The target is a phosphoribosyltransferase domain-containing protein from the Parcubacteria group.

Target sequence: MKPPCSCCRYYRGHEFEKDVDRLWQMLLDINFDGVYGPPRGGLTLATALSHRLDIPQFLDGPKSRQTLVVDDIADKGTTLRPFADKGNLIITLFYHKQSITIPNIWLHEKKNKFIIYFWEKQECVNKNKSRS

Starting minibinder sequence: MEKYLKKVKGMSLEEQVEFIEKIGEELKNDPDSGLSEEELKELEKLFLKVMRKFIKVNIDPETGFLSNDEVQQRRRLLQEIYTVMIELEEKKQ

In silico complex, binder last:
Amino acid sequence: MKPPCSCCRYYRGHEFEKDVDRLWQMLLDINFDGVYGPPRGGLTLATALSHRLDIPQFLDGPKSRQTLVVDDIADKGTTLRPFADKGNLIITLFYHKQSITIPNIWLHEKKNKFIIYFWEKQECVNKNKSRS
Amino acid sequence: MEKYLKKVKGMSLEEQVEFIEKIGEELKNDPDSGLSEEELKELEKLFLKVMRKFIKVNIDPETGFLSNDEVQQRRRLLQEIYTVMIELEEKKQ
């Protein structure tokens, strides 16, 4: 990996594998009817947890308060607010302290960095800007 | 720290949560606390077991809520501590 700029944090596949295992271990005792991840950001985590927990993945929203709701990040928190208000359990990989929605579980703090996920084709802006 | 971790594994859930809150405050104030990679792995194993039990006891799908404000504040503190532990583990790899 090229030297990272101070404004970006790369989130790699091996981190994701370990994080899914961590979340799975926390969630084993809860009987969810399924998992929903708001598209597009929530889809990767939702699919991974659907497999690990052996529960259905819903594509058009939670089916009940017993649906696990997941996203890559709670940044502004607006996408997740309706689900939090209904009482769904909310899980994210990243949390920005300015979010209006506080997830029930998160693993990493954003810390004012731009998160570049391994499943995306984005590059750090500083690197790209110097070449444009 | 290692011998205290062995003792804590036999304690009640409330005592384990109190231990995690205490050590988490120490880690926030002194991130280079001298914990070995092995000690951090054992601490994380304990933390995951404690979080699993804490979440189950304090989240009830039928009532829909971690309704008590003190319980919610405590859960958020535990999550902040876990974030620090993950960061420390990544530094030691």

All structures and binding outcomes here are computational predictions, and none has been measured.

The first round puts valine in place of Thr83, in the binder's fourth helix, and is predicted to be beneficial. Threonine hydrogen-bonds to the target's Trp106 and the backbone of its Leu107. Valine, similar in size but without a hydroxyl, rests against both residues and target His108, which suggests that this patch prefers nonpolar contact. Binder Phe65 also gains a backbone hydrogen bond to target Gly87. The swap is kept.

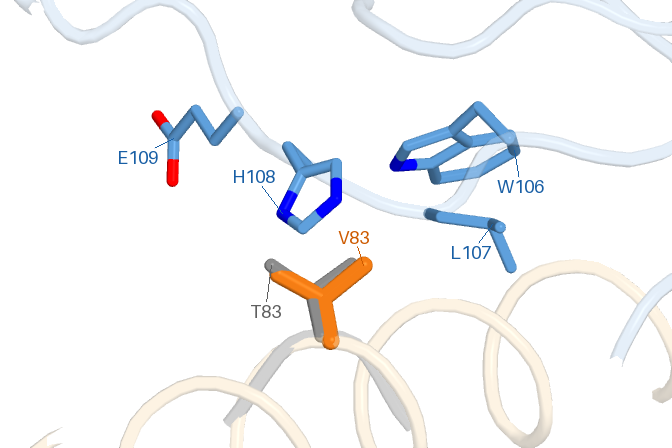
Valine (orange) in place of Thr83 (gray), with target Trp106, Leu107, His108 and Glu109 in blue. Here and below, any dashes link polar atoms that lie close in one sampled model; the description keeps to bonds found in a majority of the models.

Round two combines glutamine in place of Leu48, in the third helix, with asparagine in place of Gln79, in the fourth. The pair is predicted to be beneficial and joins the running best. Gln48 stays against target Met26 while trading Arg22 for Gln25. The shorter Asn79 leaves target Ile105 but preserves the hydrogen bond to the Trp106 backbone. Binder Arg52 gains a bond to the backbone of target Gln25. Neither swap can be credited alone.

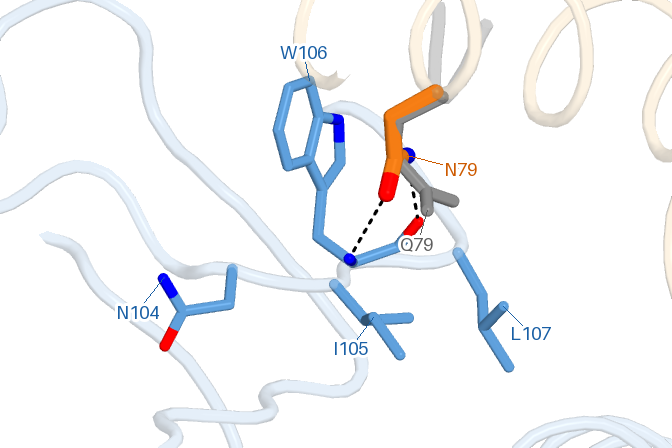
Asparagine in place of Gln79, beside target Asn104 to Leu107.

Round three tries leucine in place of Phe47, lysine in place of Met51, leucine in place of Asn79 and tryptophan in place of Tyr82. The prediction is strongly deleterious, and the set is dropped. No reliable complex emerges, so the cause is uncertain. Lysine may bring a charge against target Met26, leucine has no side-chain hydrogen bond to offer, and tryptophan may crowd the tyrosine's site at target Arg22, Met26 and Leu107.

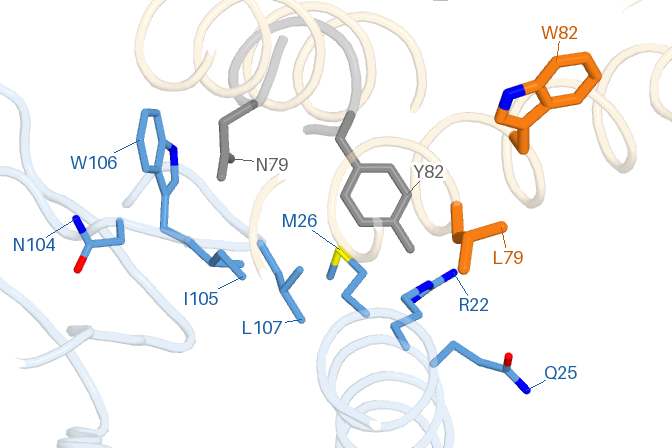
Leucine in place of Asn79 and tryptophan in place of Tyr82, overlaid on the earlier pose near target Arg22, Met26, Trp106 and Leu107.

Round four brings glutamine in place of Leu5, aspartate in place of Glu44, phenylalanine in place of Gln72 and methionine in place of Arg75. Together they are predicted to be beneficial, and all are carried forward. In the fourth helix, Phe72 meets target Ile102, where glutamine only grazed Asn104. Met75 gives up arginine's hydrogen bonds to the target backbone and lies along Asn104 and Ile105. Asp44 retains the salt bridge to target Arg22, and position 5 makes no lasting contact. Better coverage of the two isoleucines is a plausible reason, though no swap is isolated.

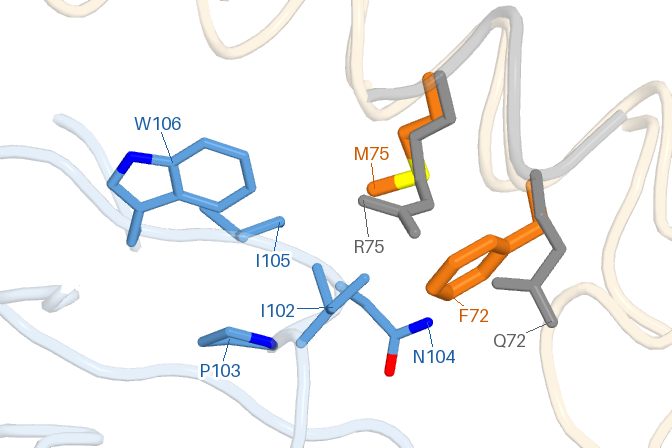
Methionine in place of Arg75 and phenylalanine in place of Gln72, along target Ile102 to Trp106.

Lysine in place of Phe65, in a binder loop, is predicted to be neutral in round five and is not adopted. The ring sits among target Phe32, Gln66, Asn88 and Leu89, whereas lysine finds no stable partner. New contacts elsewhere, including binder Ile59 with target Leu89, may compensate.

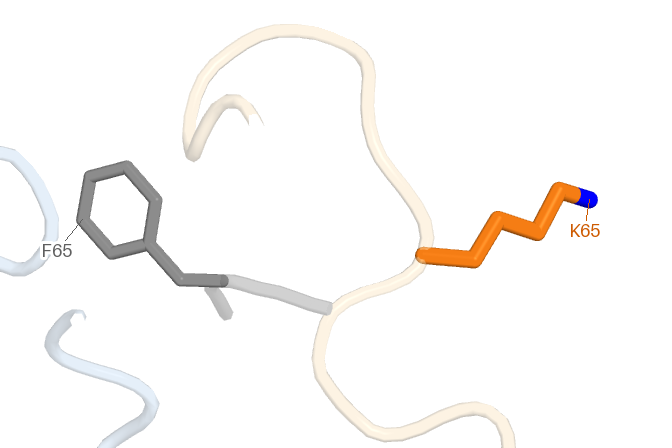
Lysine in place of Phe65, with the old binder overlaid on the new pose and no target residue close enough to draw.

Round six has lysine in place of Gln48, leucine in place of Ile59, lysine in place of Phe65 and arginine in place of Ile86. This is predicted to be strongly deleterious, so the running best stands. Ile86 lies against target Arg22 and Leu107. Arginine there reaches target Asp19 for a salt bridge but sets a positive charge beside Arg22, which loses its bridge to binder Asp44. Repulsion is a reasonable suspect, although the other swaps may contribute.

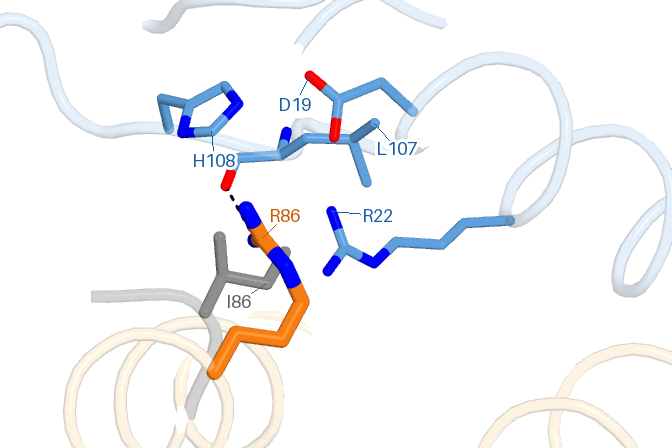
Arginine in place of Ile86, with target Asp19, Arg22, Leu107 and His108.

In round seven, tyrosine in place of Phe65 and proline in place of Arg76 are predicted to be deleterious and are discarded. Arg76 covers target Ile102 and Trp106, while proline only brushes Trp106 and may strain the fourth helix. Tyr65 leaves the phenylalanine's site for target Arg65.

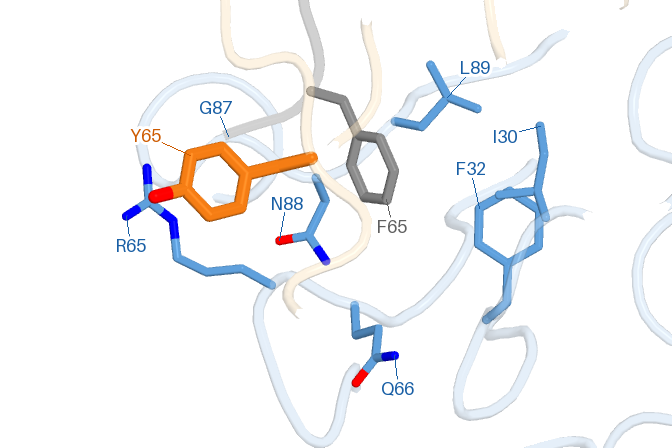
Tyrosine in place of Phe65, near target Phe32, Arg65, Gln66 and Leu89.

Round eight tests histidine in place of Asn79, with a neutral prediction that leaves the running best unchanged. The hydrogen bond to the backbone of target Trp106 disappears, but the ring contacts Ile105 and Trp106, perhaps making up the difference.

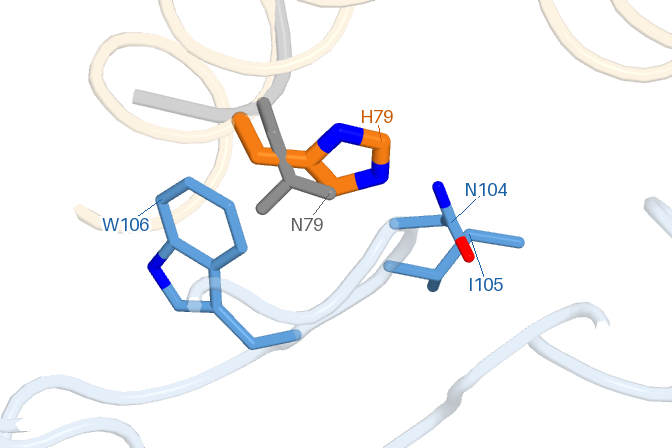
Histidine in place of Asn79, beside target Asn104, Ile105 and Trp106.

Round nine introduces tyrosine in place of Gln48, histidine in place of Lys56, valine in place of Phe65 and leucine in place of Asn79. The combination is predicted to be strongly deleterious and is set aside. The old residues touch the target at sites including Met26, Asp29, Phe32 and Trp106, and the variant has no dependable bound arrangement. Leu79 recurs from round three, which casts suspicion on it without proving the case.

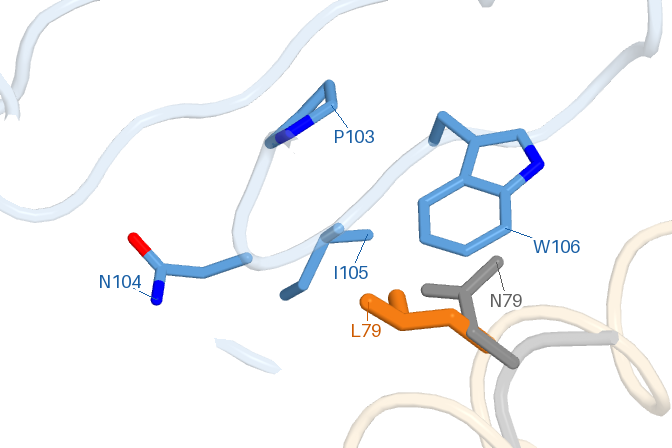
Leucine in place of Asn79, overlaid on the earlier pose beside target Pro103 to Trp106.

Round ten takes tyrosine in place of Phe65 by itself. It is predicted to be neutral and is not retained. The ring stays with target Leu89 and adds Asn104, giving up its other partners. This points to the proline, alone or in combination, as the liability in round seven.

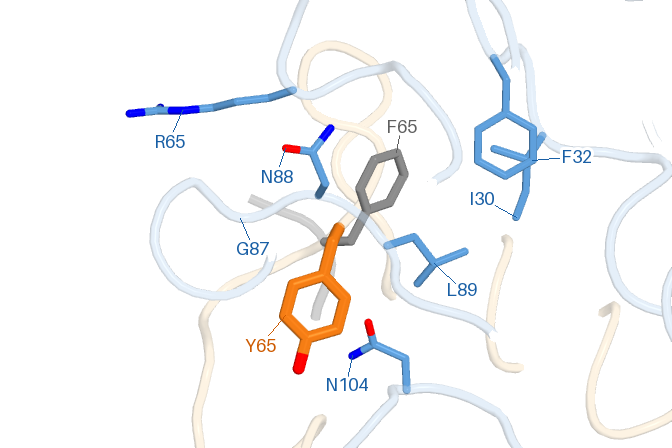
Tyrosine in place of Phe65, with target Phe32, Leu89 and Asn104.

For round eleven, isoleucine in place of Phe65 accompanies tyrosine in place of Asn79. The predicted effect is neutral, and neither is kept. Ile65 contacts target Gly87, Asn88 and Leu89. Tyr79 loses asparagine's hydrogen bond but spreads over target Met26, Ile105 and Trp106, so a large side chain can apparently fit here.

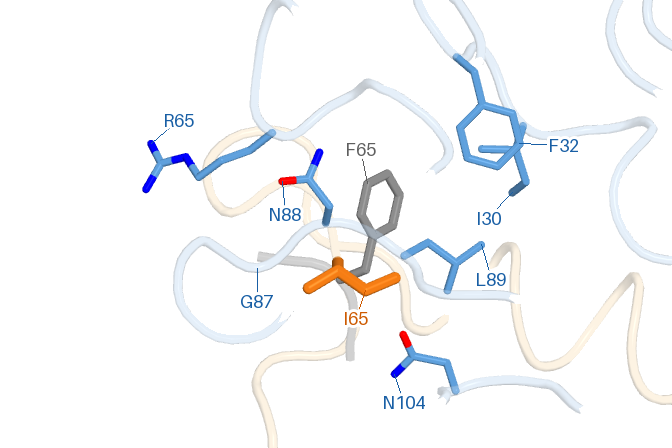
Isoleucine in place of Phe65, near target Phe32, Gly87, Asn88 and Leu89.

Glutamate in place of Asn79, the only swap of round twelve, is predicted to be strongly deleterious and is rejected. There is no trustworthy complex to inspect. Asparagine can donate a hydrogen bond to the target backbone, whereas glutamate cannot, and its charge would probably be costly to bury beside target Ile105 and Trp106.

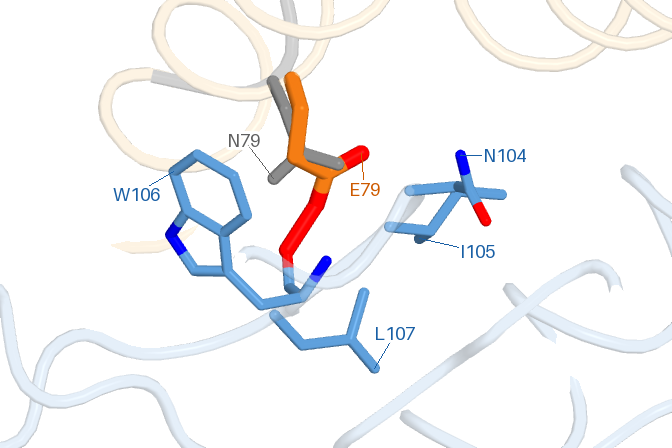
Glutamate in place of Asn79, with target Asn104 to Leu107.

Round thirteen pairs glutamate in place of Asn79 with lysine in place of Glu90. The prediction is again strongly deleterious, and the running best holds. No convincing binding mode appears. Lysine would forfeit the salt bridge to target Arg9, but Glu79 alone suffices to account for the result.

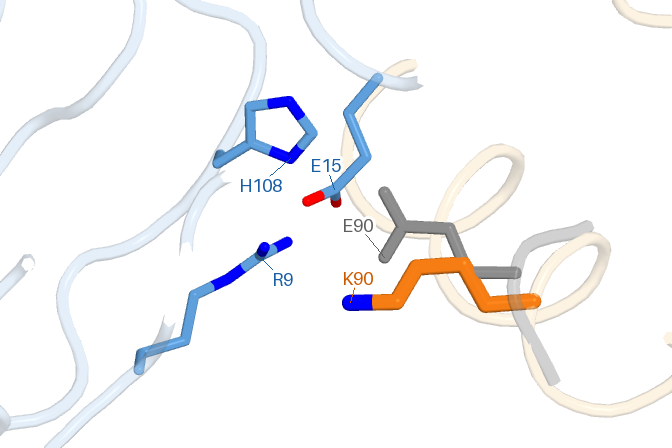
Lysine in place of Glu90, overlaid on the earlier pose near target Arg9, Glu15 and His108.

In round fourteen, asparagine in place of Lys56 and tryptophan in place of Pro61 are predicted to be deleterious, and both are dropped. Lysine lies against target Asp29, which the shorter asparagine scarcely reaches. Proline skims target Arg65 and Gln66, while tryptophan makes no consistent contact. Binder Glu62 also loses its hydrogen bond to target Arg65, so the proline may help shape this loop.

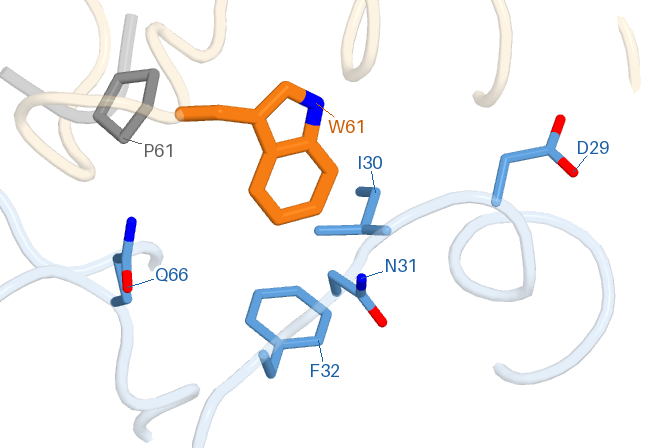
Tryptophan in place of Pro61, with target Asp29 to Phe32 and Gln66.

Round fifteen isolates lysine in place of Glu90, late in the fourth helix. The swap is predicted to be neutral and is not taken up. Glutamate pairs with target Arg9 while sitting near the like charge of target Glu15. Lysine reverses these relationships, plausibly leaving the balance unchanged.

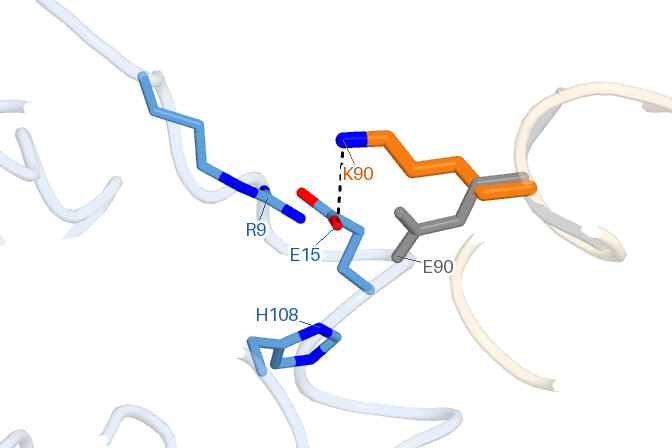
Lysine in place of Glu90, beside target Arg9, Glu15 and His108.

Round sixteen uses asparagine in place of Gln48 and phenylalanine in place of Asn79. They are predicted to be strongly deleterious and are discarded. No credible complex results. Shortening residue 48 could cost contact with target Arg22, Gln25 and Met26, and phenylalanine lacks asparagine's polar group. Since tyrosine is tolerated at 79, bulk alone is an unlikely explanation.

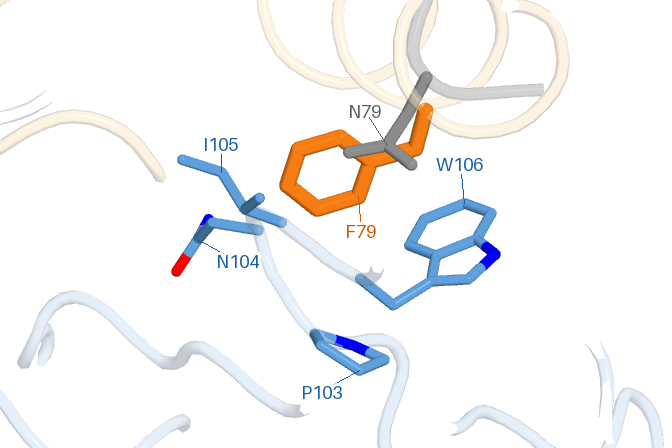
Phenylalanine in place of Asn79, overlaid on the earlier pose beside target Pro103 to Trp106.

The best design overall is that of round four, carrying Gln5, Asp44, Gln48, Phe72, Met75, Asn79 and Val83. It is predicted to be far better than the start, with a confidently modelled interface.

Final sequence: MEKYQKKVKGMSLEEQVEFIEKIGEELKNDPDSGLSEEELKELDKLFQKVMRKFIKVNIDPETGFLSNDEVFQRMRLLNEIYVVMIELEEKKQ

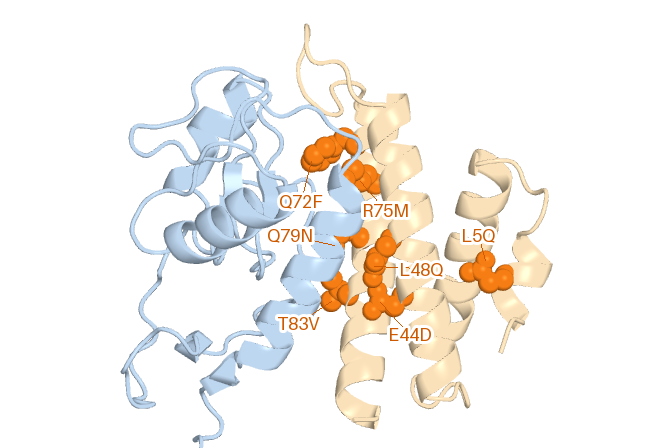
The final complex, with the target pale blue, the binder pale orange and side chains that differ from the start as orange spheres.

The predictions favor a binder whose fourth helix covers the target from Ile102 to His108 with largely nonpolar side chains: Phe72, Met75, Tyr82, Val83 and Ile86, supported by the long Arg76. Of these, only valine's benefit is shown in isolation. At binder position 79 they favor an uncharged side chain with a polar group, with asparagine, histidine and tyrosine all accommodated. On the third helix, the favored design sets Asp44 against target Arg22, Gln48 and Met51 against Met26, and Arg52 and Lys56 against Asp29.

Binder position 65 tolerates varied side chains despite its many contacts, and position 90 accepts either charge. The clearest thing to avoid is glutamate at 79. On the weaker evidence of combined swaps, the predictions also disfavor leucine or phenylalanine there, proline at 76, a positive charge at 86 beside target Arg22, and replacing Lys56 and Pro61 together.